The target is a DUF4440 domain-containing protein from Lactobacillaceae, possibly a single domain of a longer chain. Its site is a patch of strands and loops, with a helix at one edge.

Target sequence: MATLIDFYRQHVTLMVSGDTEALSKLLAPDFYLVHMTGMQQSKAEWLAAIDSGEMQYHEAQEHRVEQLNDNEVLGQNLVDATIWGSRGSWRLQLHAFFSHTPQGWLIEHIEASTY

Starting design, a 76-residue minibinder: SPQDDFLLVVQPDLPMWGKREARGELNAEIIRLVRLHRETVARIQADPDDEAAWARLHRLVEQLKQAAHEDAKARQ

The two are predicted to dock like this:
Amino acid sequence: MATLIDFYRQHVTLMVSGDTEALSKLLAPDFYLVHMTGMQQSKAEWLAAIDSGEMQYHEAQEHRVEQLNDNEVLGQNLVDATIWGSRGSWRLQLHAFFSHTPQGWLIEHIEASTY
Amino acid sequence: SPQDDFLLVVQPDLPMWGKREARGELNAEIIRLVRLHRETVARIQADPDDEAAWARLHRLVEQLKQAAHEDAKARQ
Repeated sequence: MATLIDFYRQHVTLMVSGDTEALSKLLAPDFYLVHMTGMQQSKAEWLAAIDSGEMQYHEAQEHRVEQLNDNEVLGQNLVDATIWGSRGSWRLQLHAFFSHTPQGWLIEHIEASTY
Repeated sequence: SPQDDFLLVVQPDLPMWGKREARGELNAEIIRLVRLHRETVARIQADPDDEAAWARLHRLVEQLKQAAHEDAKARQ
């Protein structure tokens, strides 16, 4: 039986591979990403940015992952990415909020920060 | 730590805010805050020991987070 940590790790893997079709299936229809300075990026916007290469995740090294409660996972990855043409290494903390549906677990939203 | 660069928090967001500004998608308060962020980052890059610029950047990040939250709330 897959755990929420398994789903968290799968979404990171799909971000890096750029498989937005598979990634979309892990995300709730009204999913959004809250960026470090508060900008909210909708599901459609985030997946389009990955498809276009505007947000390209080259590699992610997991430093920590923890299930905080029944619905939330906190993960910390060192991420090599190109964001809007600027390449860098980011200590990326992702706080993922899950909901349970008849078809399985979905990510409702993610809050991004640093660690 | 000298390597705990607050710019790592701001850097990935600034180009994204800039793209929304170019598309006419930001309110006037957010536009003002984004431009002040960019200017403050430039001050820090020119002089990383500029304590006033660092303090300003921390305040601007909090202001932008609040403005973005209020804008998202108003769109509901």

On the target, the site takes in the stretch from His35 to Gln41, the nonpolar side chains of Ile83, Trp84 and Trp90, and the charged Glu45, Glu54 and Arg91. The starting binder lays helix 1 across this surface, while helix 3 meets target Thr37 and Gly38. Every structure and binding outcome here comes from computation rather than experiment.

With P2K, W17Y and A68N, the predicted affinity of the binder for the target rises sharply over that of the starting design. Binder Ala68 only rests against target Gly38, whereas Asn68 also reaches Met39 and hydrogen-bonds to the Thr37 backbone. Binder Tyr17 keeps the tryptophan's hydrogen bond to target Thr37 and adds packing there, and position 2 makes no lasting contact either way. A closer fit around target Thr37 is a plausible cause, though this mutant cannot apportion the credit. It becomes the current lead.

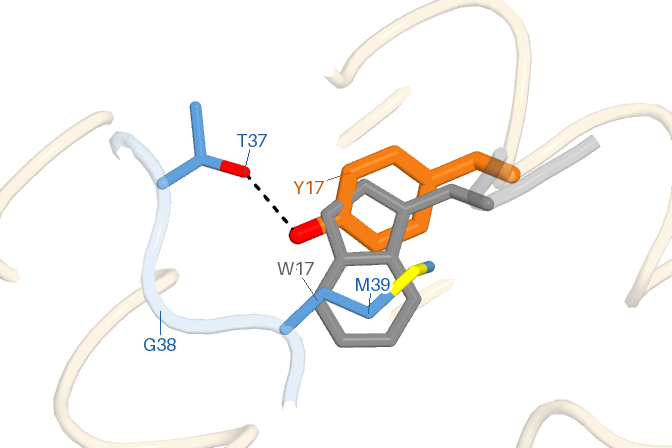
W17Y beside target Thr37, Gly38 and Met39, with the old side chain in gray, the new one in orange and target residues in blue. These views use one predicted model apiece and draw its polar contacts as dashes; some don't hold up in repeat predictions, and the text doesn't count them.

What G18A does to predicted binding is leave it about as is. Neither residue at this helix 1 position engages the target. Binder Glu25 comes near the like-charged target Glu45, at no evident net cost. The change is not kept.

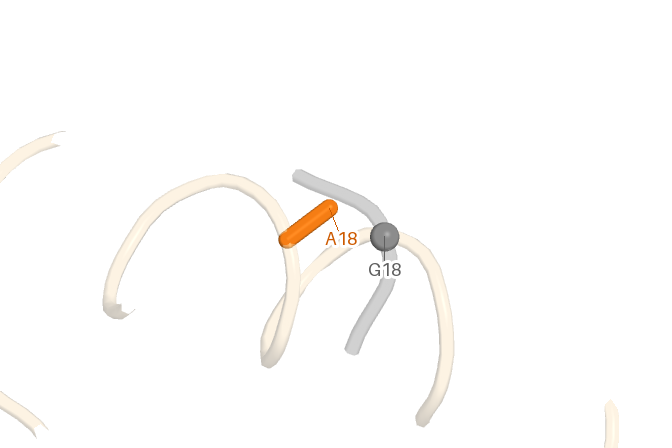
G18A, with no target residue near enough to draw.

Carrying R20Q, L64S and A72L, the binder is greatly impaired in modelled binding relative to the current lead. Binder Arg20 forms a salt bridge with target Glu45 and a hydrogen bond to the Gln40 backbone; glutamine trades both for a bond to target Thr37. Binder Ser64 still meets target Thr37 but offers less nonpolar surface, and position 72 stays marginal. The pose shifts, and binder Tyr17, Lys19 and Lys65 lose polar contacts, so the damage is hard to assign. The lead stands.

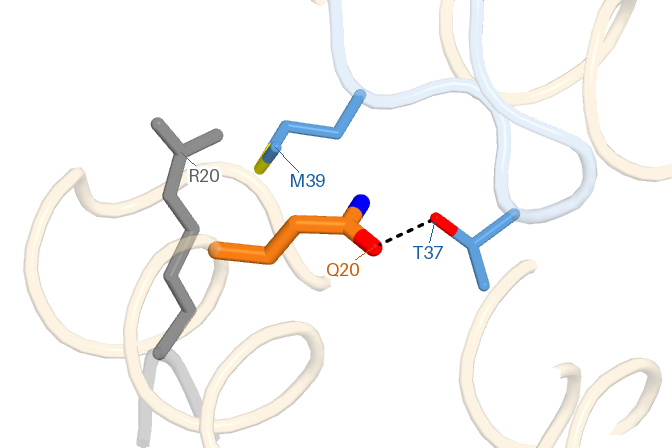
R20Q with target Thr37 and Met39, the old binder laid onto the new pose.

With N68S, predicted affinity falls steeply. Serine still touches target Gly38 but loses the packing on Met39 and the hydrogen bond to the Thr37 backbone, probably because it is too short. Binder Tyr17 picks up a bond to that backbone without making up the difference. This single change shows the value of binder Asn68, which stays.

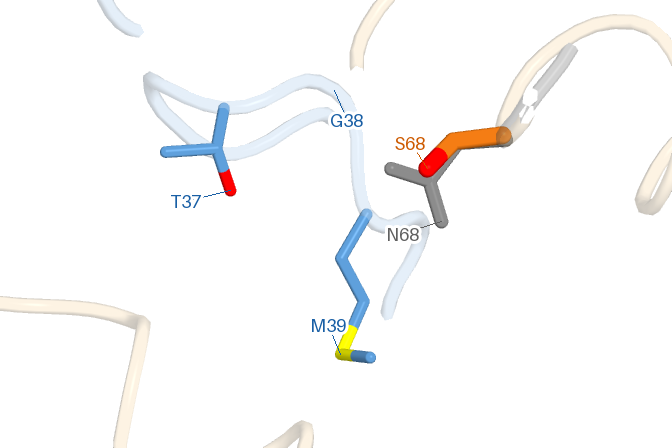
N68S with target Thr37, Gly38 and Met39.

What D5K and N68D do to computed binding is weaken it greatly. The mutant has no reliable placement on the target, so its contacts cannot be read. Binder Asp5 only grazes target Arg91 in the lead, but lysine could be repelled there. Aspartate at 68 lacks the amide that can donate a hydrogen bond to the target backbone. Either may contribute, and neither is kept.

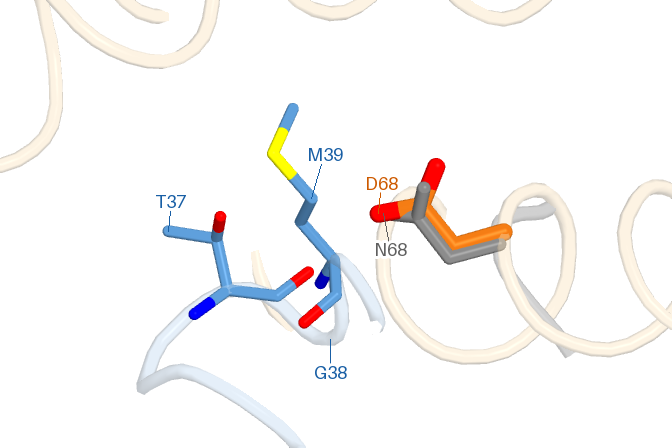
N68D with target Thr37, Gly38 and Met39, the mutant laid onto the earlier design's pose.

Carrying L8Y and P15V, the binder is improved in predicted binding over the current lead. Binder Leu8 only brushes target Thr114, whereas the larger Tyr8 lies against target Gly88 and Trp90. Binder Val15 meets target Trp84 as proline does. Elsewhere, binder Asp5 gains packing on target Trp90 and Arg91, and binder Val61 on target Met36. The added contact may help, as may removing a proline from within helix 1. Both changes enter the lead.

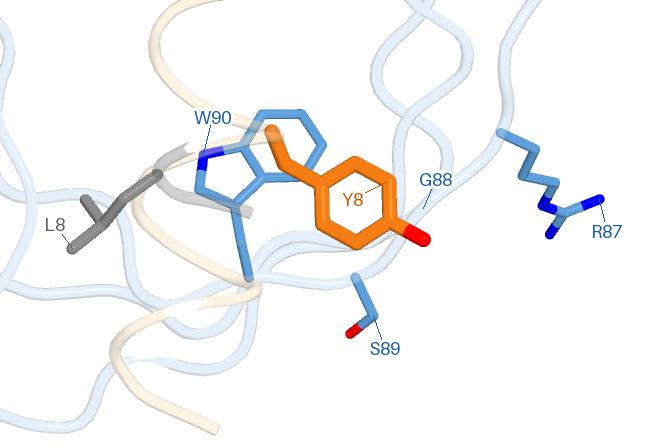
L8Y with target Arg87, Gly88, Ser89 and Trp90, the old binder laid onto the new pose.

With P12L, modelled affinity rises by a wide margin. In the lead, binder Pro12 touches only target Ile83; leucine spans target Ile83 and Trp90, and its backbone hydrogen-bonds to Trp84. The binder's N-terminal end also gains contacts with target Arg91 and Tyr115, though some packing is lost elsewhere. A longer side chain and a more regular helix are both likely reasons. This mutant becomes the current lead.

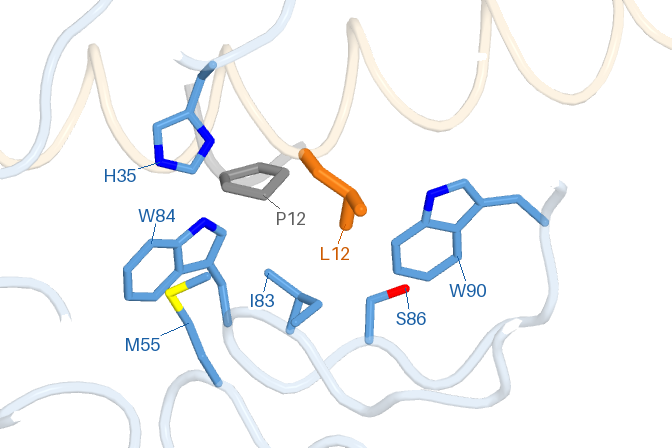
P12L with target His35, Met55, Ile83, Trp84, Ser86 and Trp90.

What D5G does to expected binding is leave it much the same. Binder Asp5 packs against target Trp90 and Thr114 and holds Arg91 through a salt bridge and a bond to its backbone. Glycine gives up nearly all of this, and binder Ser1 also lets go of target Arg91. The contacts do not explain why this costs so little. The lead keeps aspartate.

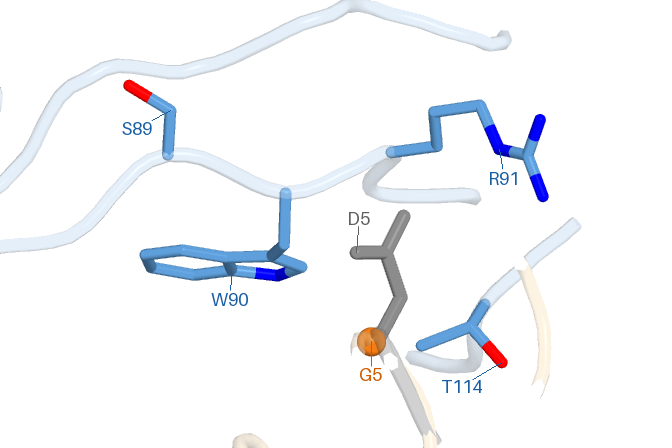
D5G with target Ser89, Trp90, Arg91 and Thr114.

Carrying K2P, the binder is essentially unchanged in predicted binding. Binder Lys2 bonds to the backbone of target Thr114 and rests on Tyr115, while the restored proline leans on target Arg91 instead. This end of the helix seems to accept either arrangement, and lysine stays.

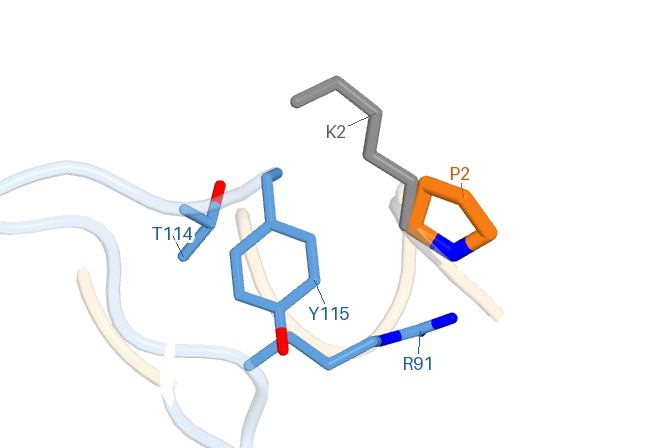
K2P with target Arg91, Thr114 and Tyr115.

With D4N, computed affinity stays about where it is. Binder Asp4 pairs with target Arg91 in the starting design but has no stable partner in the current lead, and asparagine finds none either. That is probably why the charge is dispensable. The lead is unaltered.

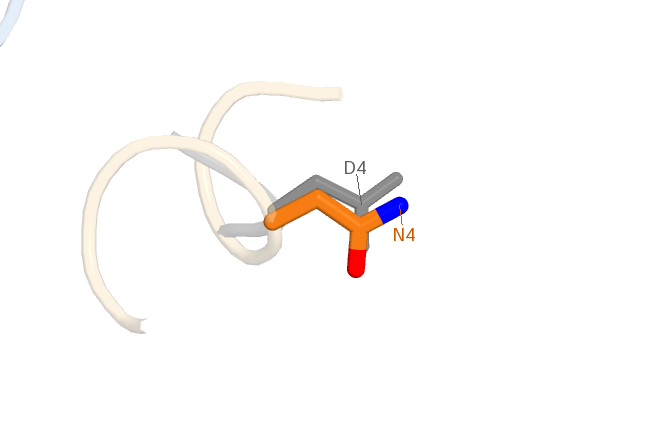
D4N, with no target residue within drawing range.

What F6Y, Y8A and L12Q do to predicted binding is leave it roughly as is. Binder Tyr6 covers target Met36 as phenylalanine does, and binder Gln12 retains leucine's contacts with target Ile83, Trp84 and Trp90. Reach and helix geometry may therefore matter more at 12 than strict hydrophobicity. Binder Ala8 loses all of the tyrosine's contacts with target Ser86, Gly88 and Trp90, suggesting that they are not essential in this combination. None of the changes is kept.

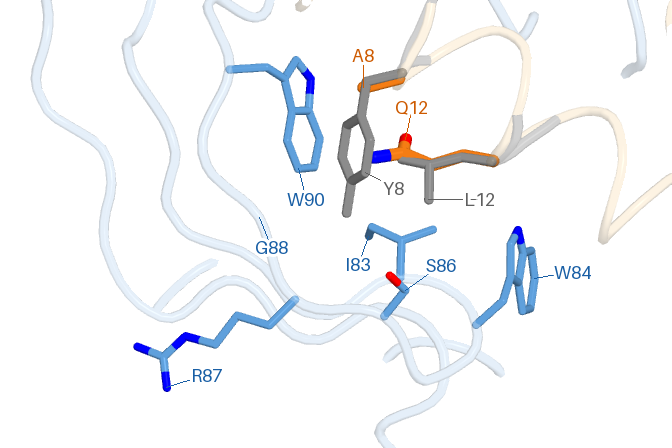
L12Q and Y8A with target Ile83, Trp84, Ser86, Arg87, Gly88 and Trp90.

Carrying A72H, the binder is about level with the current lead in modelled binding. Alanine on helix 3 scarcely reaches target Gln40, whereas histidine packs against it and forms a hydrogen bond. A polar contact at the rim may gain little over contact with water. The lead keeps alanine.

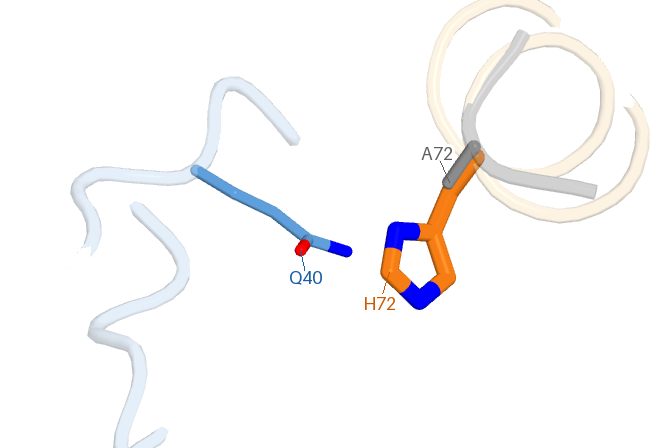
A72H with target Gln40.

With Y8F, predicted affinity holds about steady. The ring still lies on target Gly88 and Trp90, but without the hydroxyl the hydrogen bonds to target Ser86 and Gly88 disappear. Those bonds appear to add little, in keeping with the alanine result. Tyrosine remains in the lead.

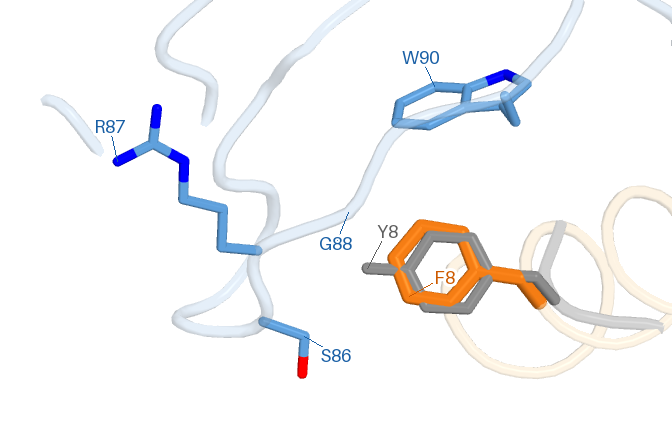
Y8F with target Ser86, Arg87, Gly88 and Trp90.

What M16L does to computed binding is leave it largely as is. Leucine preserves methionine's packing against target His35, Met39 and Trp84 and misses only Gln41. One nonpolar side chain apparently substitutes for the other, and the lead stays the same.

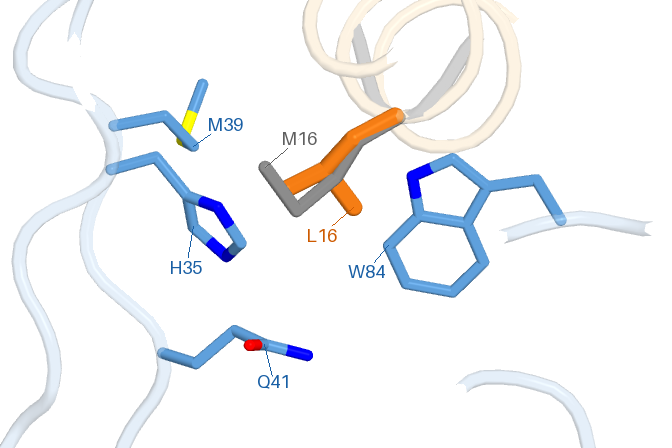
M16L with target His35, Met39, Gln41 and Trp84.

Carrying D5E, V15L and K19E, the binder is little changed in expected binding. Binder Glu5 maintains the salt bridge to target Arg91, and binder Leu15 and Glu19 both stay against target Trp84. The charge reversal at 19 breaks the salt bridge with target Glu54, and the backbone bonds from binder Ser1 and Leu12 also go. These links seem expendable, unless the changes offset one another. The mutant is set aside.

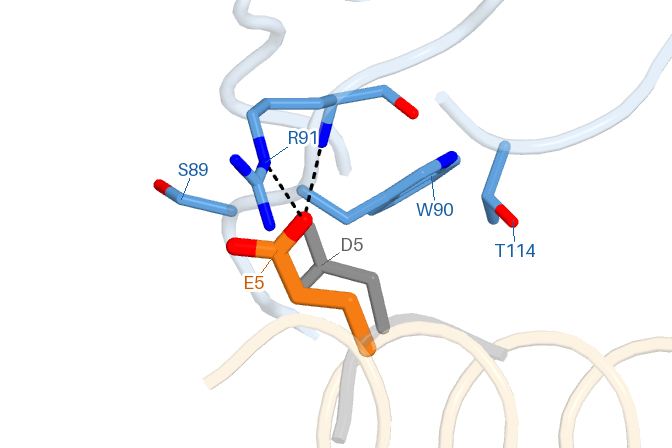
D5E with target Ser89, Trp90, Arg91 and Thr114.

With K19G, R20L and L64M, modelled affinity stays near that of the current lead. Binder Gly19 loses contact with target Glu54 and Trp84. Binder Leu20 still packs against target Met39 but has no polar link to Gln40 or Glu45, and binder Met64 sits on target Thr37 as leucine does. Neither salt bridge looks necessary, which hints that the earlier drop with R20Q, L64S and A72L involves more than losing arginine. The lead stands.

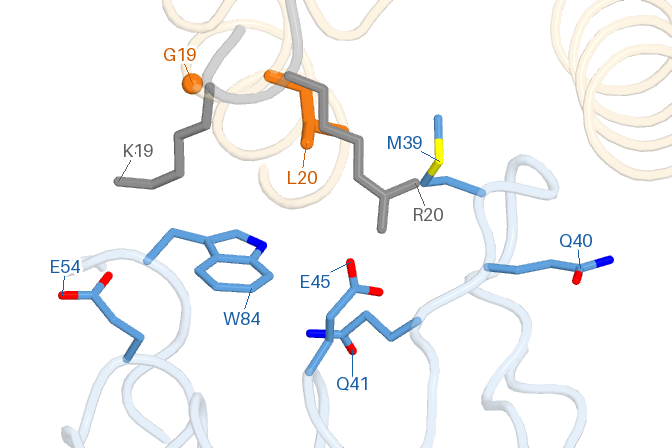
R20L and K19G with target Met39, Gln40, Gln41, Glu45, Glu54 and Trp84.

What F6Y, M16I and L64K do to predicted binding is weaken it severely. Binder Tyr6, tolerated earlier, still meets target Met36. Binder Ile16 keeps target Met39 and Trp84 but loses His35 and Gln41, and the backbone bond from binder Leu12 disappears. Binder Lys64 still touches target Thr37, bringing a charge to a place that leucine keeps nonpolar. That charge or the β-branched shape of isoleucine could be responsible. Nothing is carried forward.

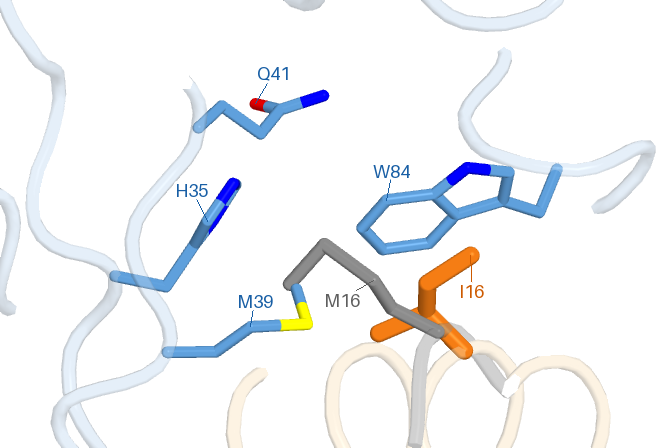
M16I with target His35, Met39, Gln41 and Trp84.

Carrying S1T, M16N and K19F, the binder is about equal to the current lead in computed binding. Binder Thr1 keeps the backbone bond to target Arg91, and binder Phe19 rests on target Trp84 without lysine's salt bridge. Binder Asn16 loses the same target contacts as isoleucine, His35 and Gln41, so their loss alone is unlikely to explain the previous drop. Suspicion shifts toward binder Lys64, without proof. The lead is retained.

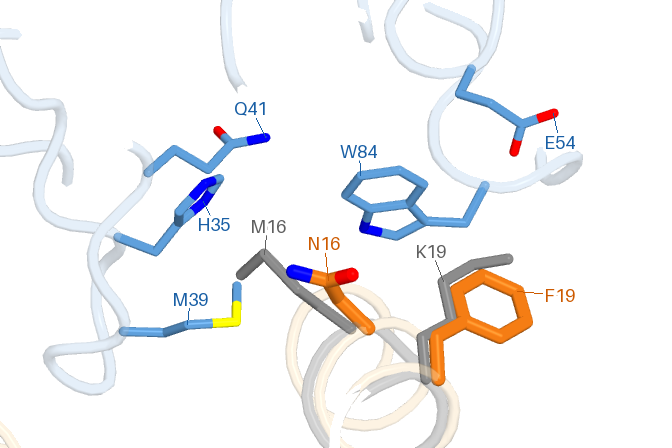
M16N and K19F with target His35, Met39, Gln41, Glu54 and Trp84.

The best design overall carries P2K, L8Y, P12L, P15V, W17Y and A68N. It is predicted to bind far better than the start, and its interface is modelled with confidence.

Final sequence: SKQDDFLYVVQLDLVMYGKREARGELNAEIIRLVRLHRETVARIQADPDDEAAWARLHRLVEQLKQANHEDAKARQ

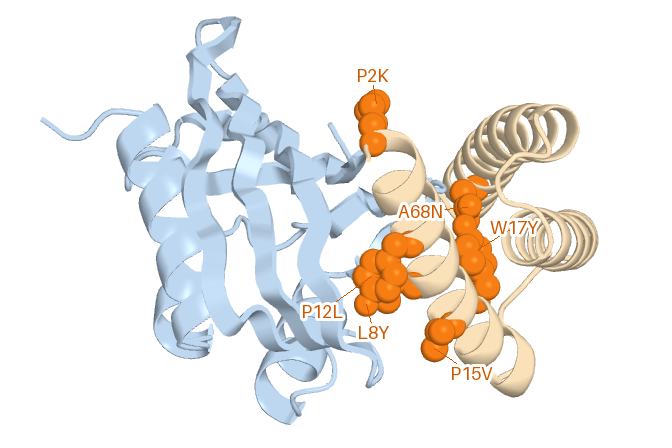
The final complex, with the target in pale blue, the binder in pale orange and the side chains that differ from the start as orange spheres.

The predictions favor a binder that holds two parts of this target. At target Thr37 to Met39, they favor asparagine at binder position 68, whose amide reaches the target backbone. Binder Asp13 and Tyr17 also hydrogen-bond there, though neither is tested alone, and position 64 appears to suit a nonpolar leucine or methionine. At target Ile83, Trp84 and Trp90, they favor a helix free of internal prolines, with leucine or a side chain of similar reach at binder position 12, supported by packing from 15 and 16.

The salt bridges from binder positions 5, 19 and 20 and the hydrogen bonds from 8 and 72 appear to matter little to predicted affinity. The clearest things to avoid in the binder are proline at 12 and serine at 68. Aspartate at 68 and serine or lysine at 64 are also suspect, though each is seen only alongside other changes.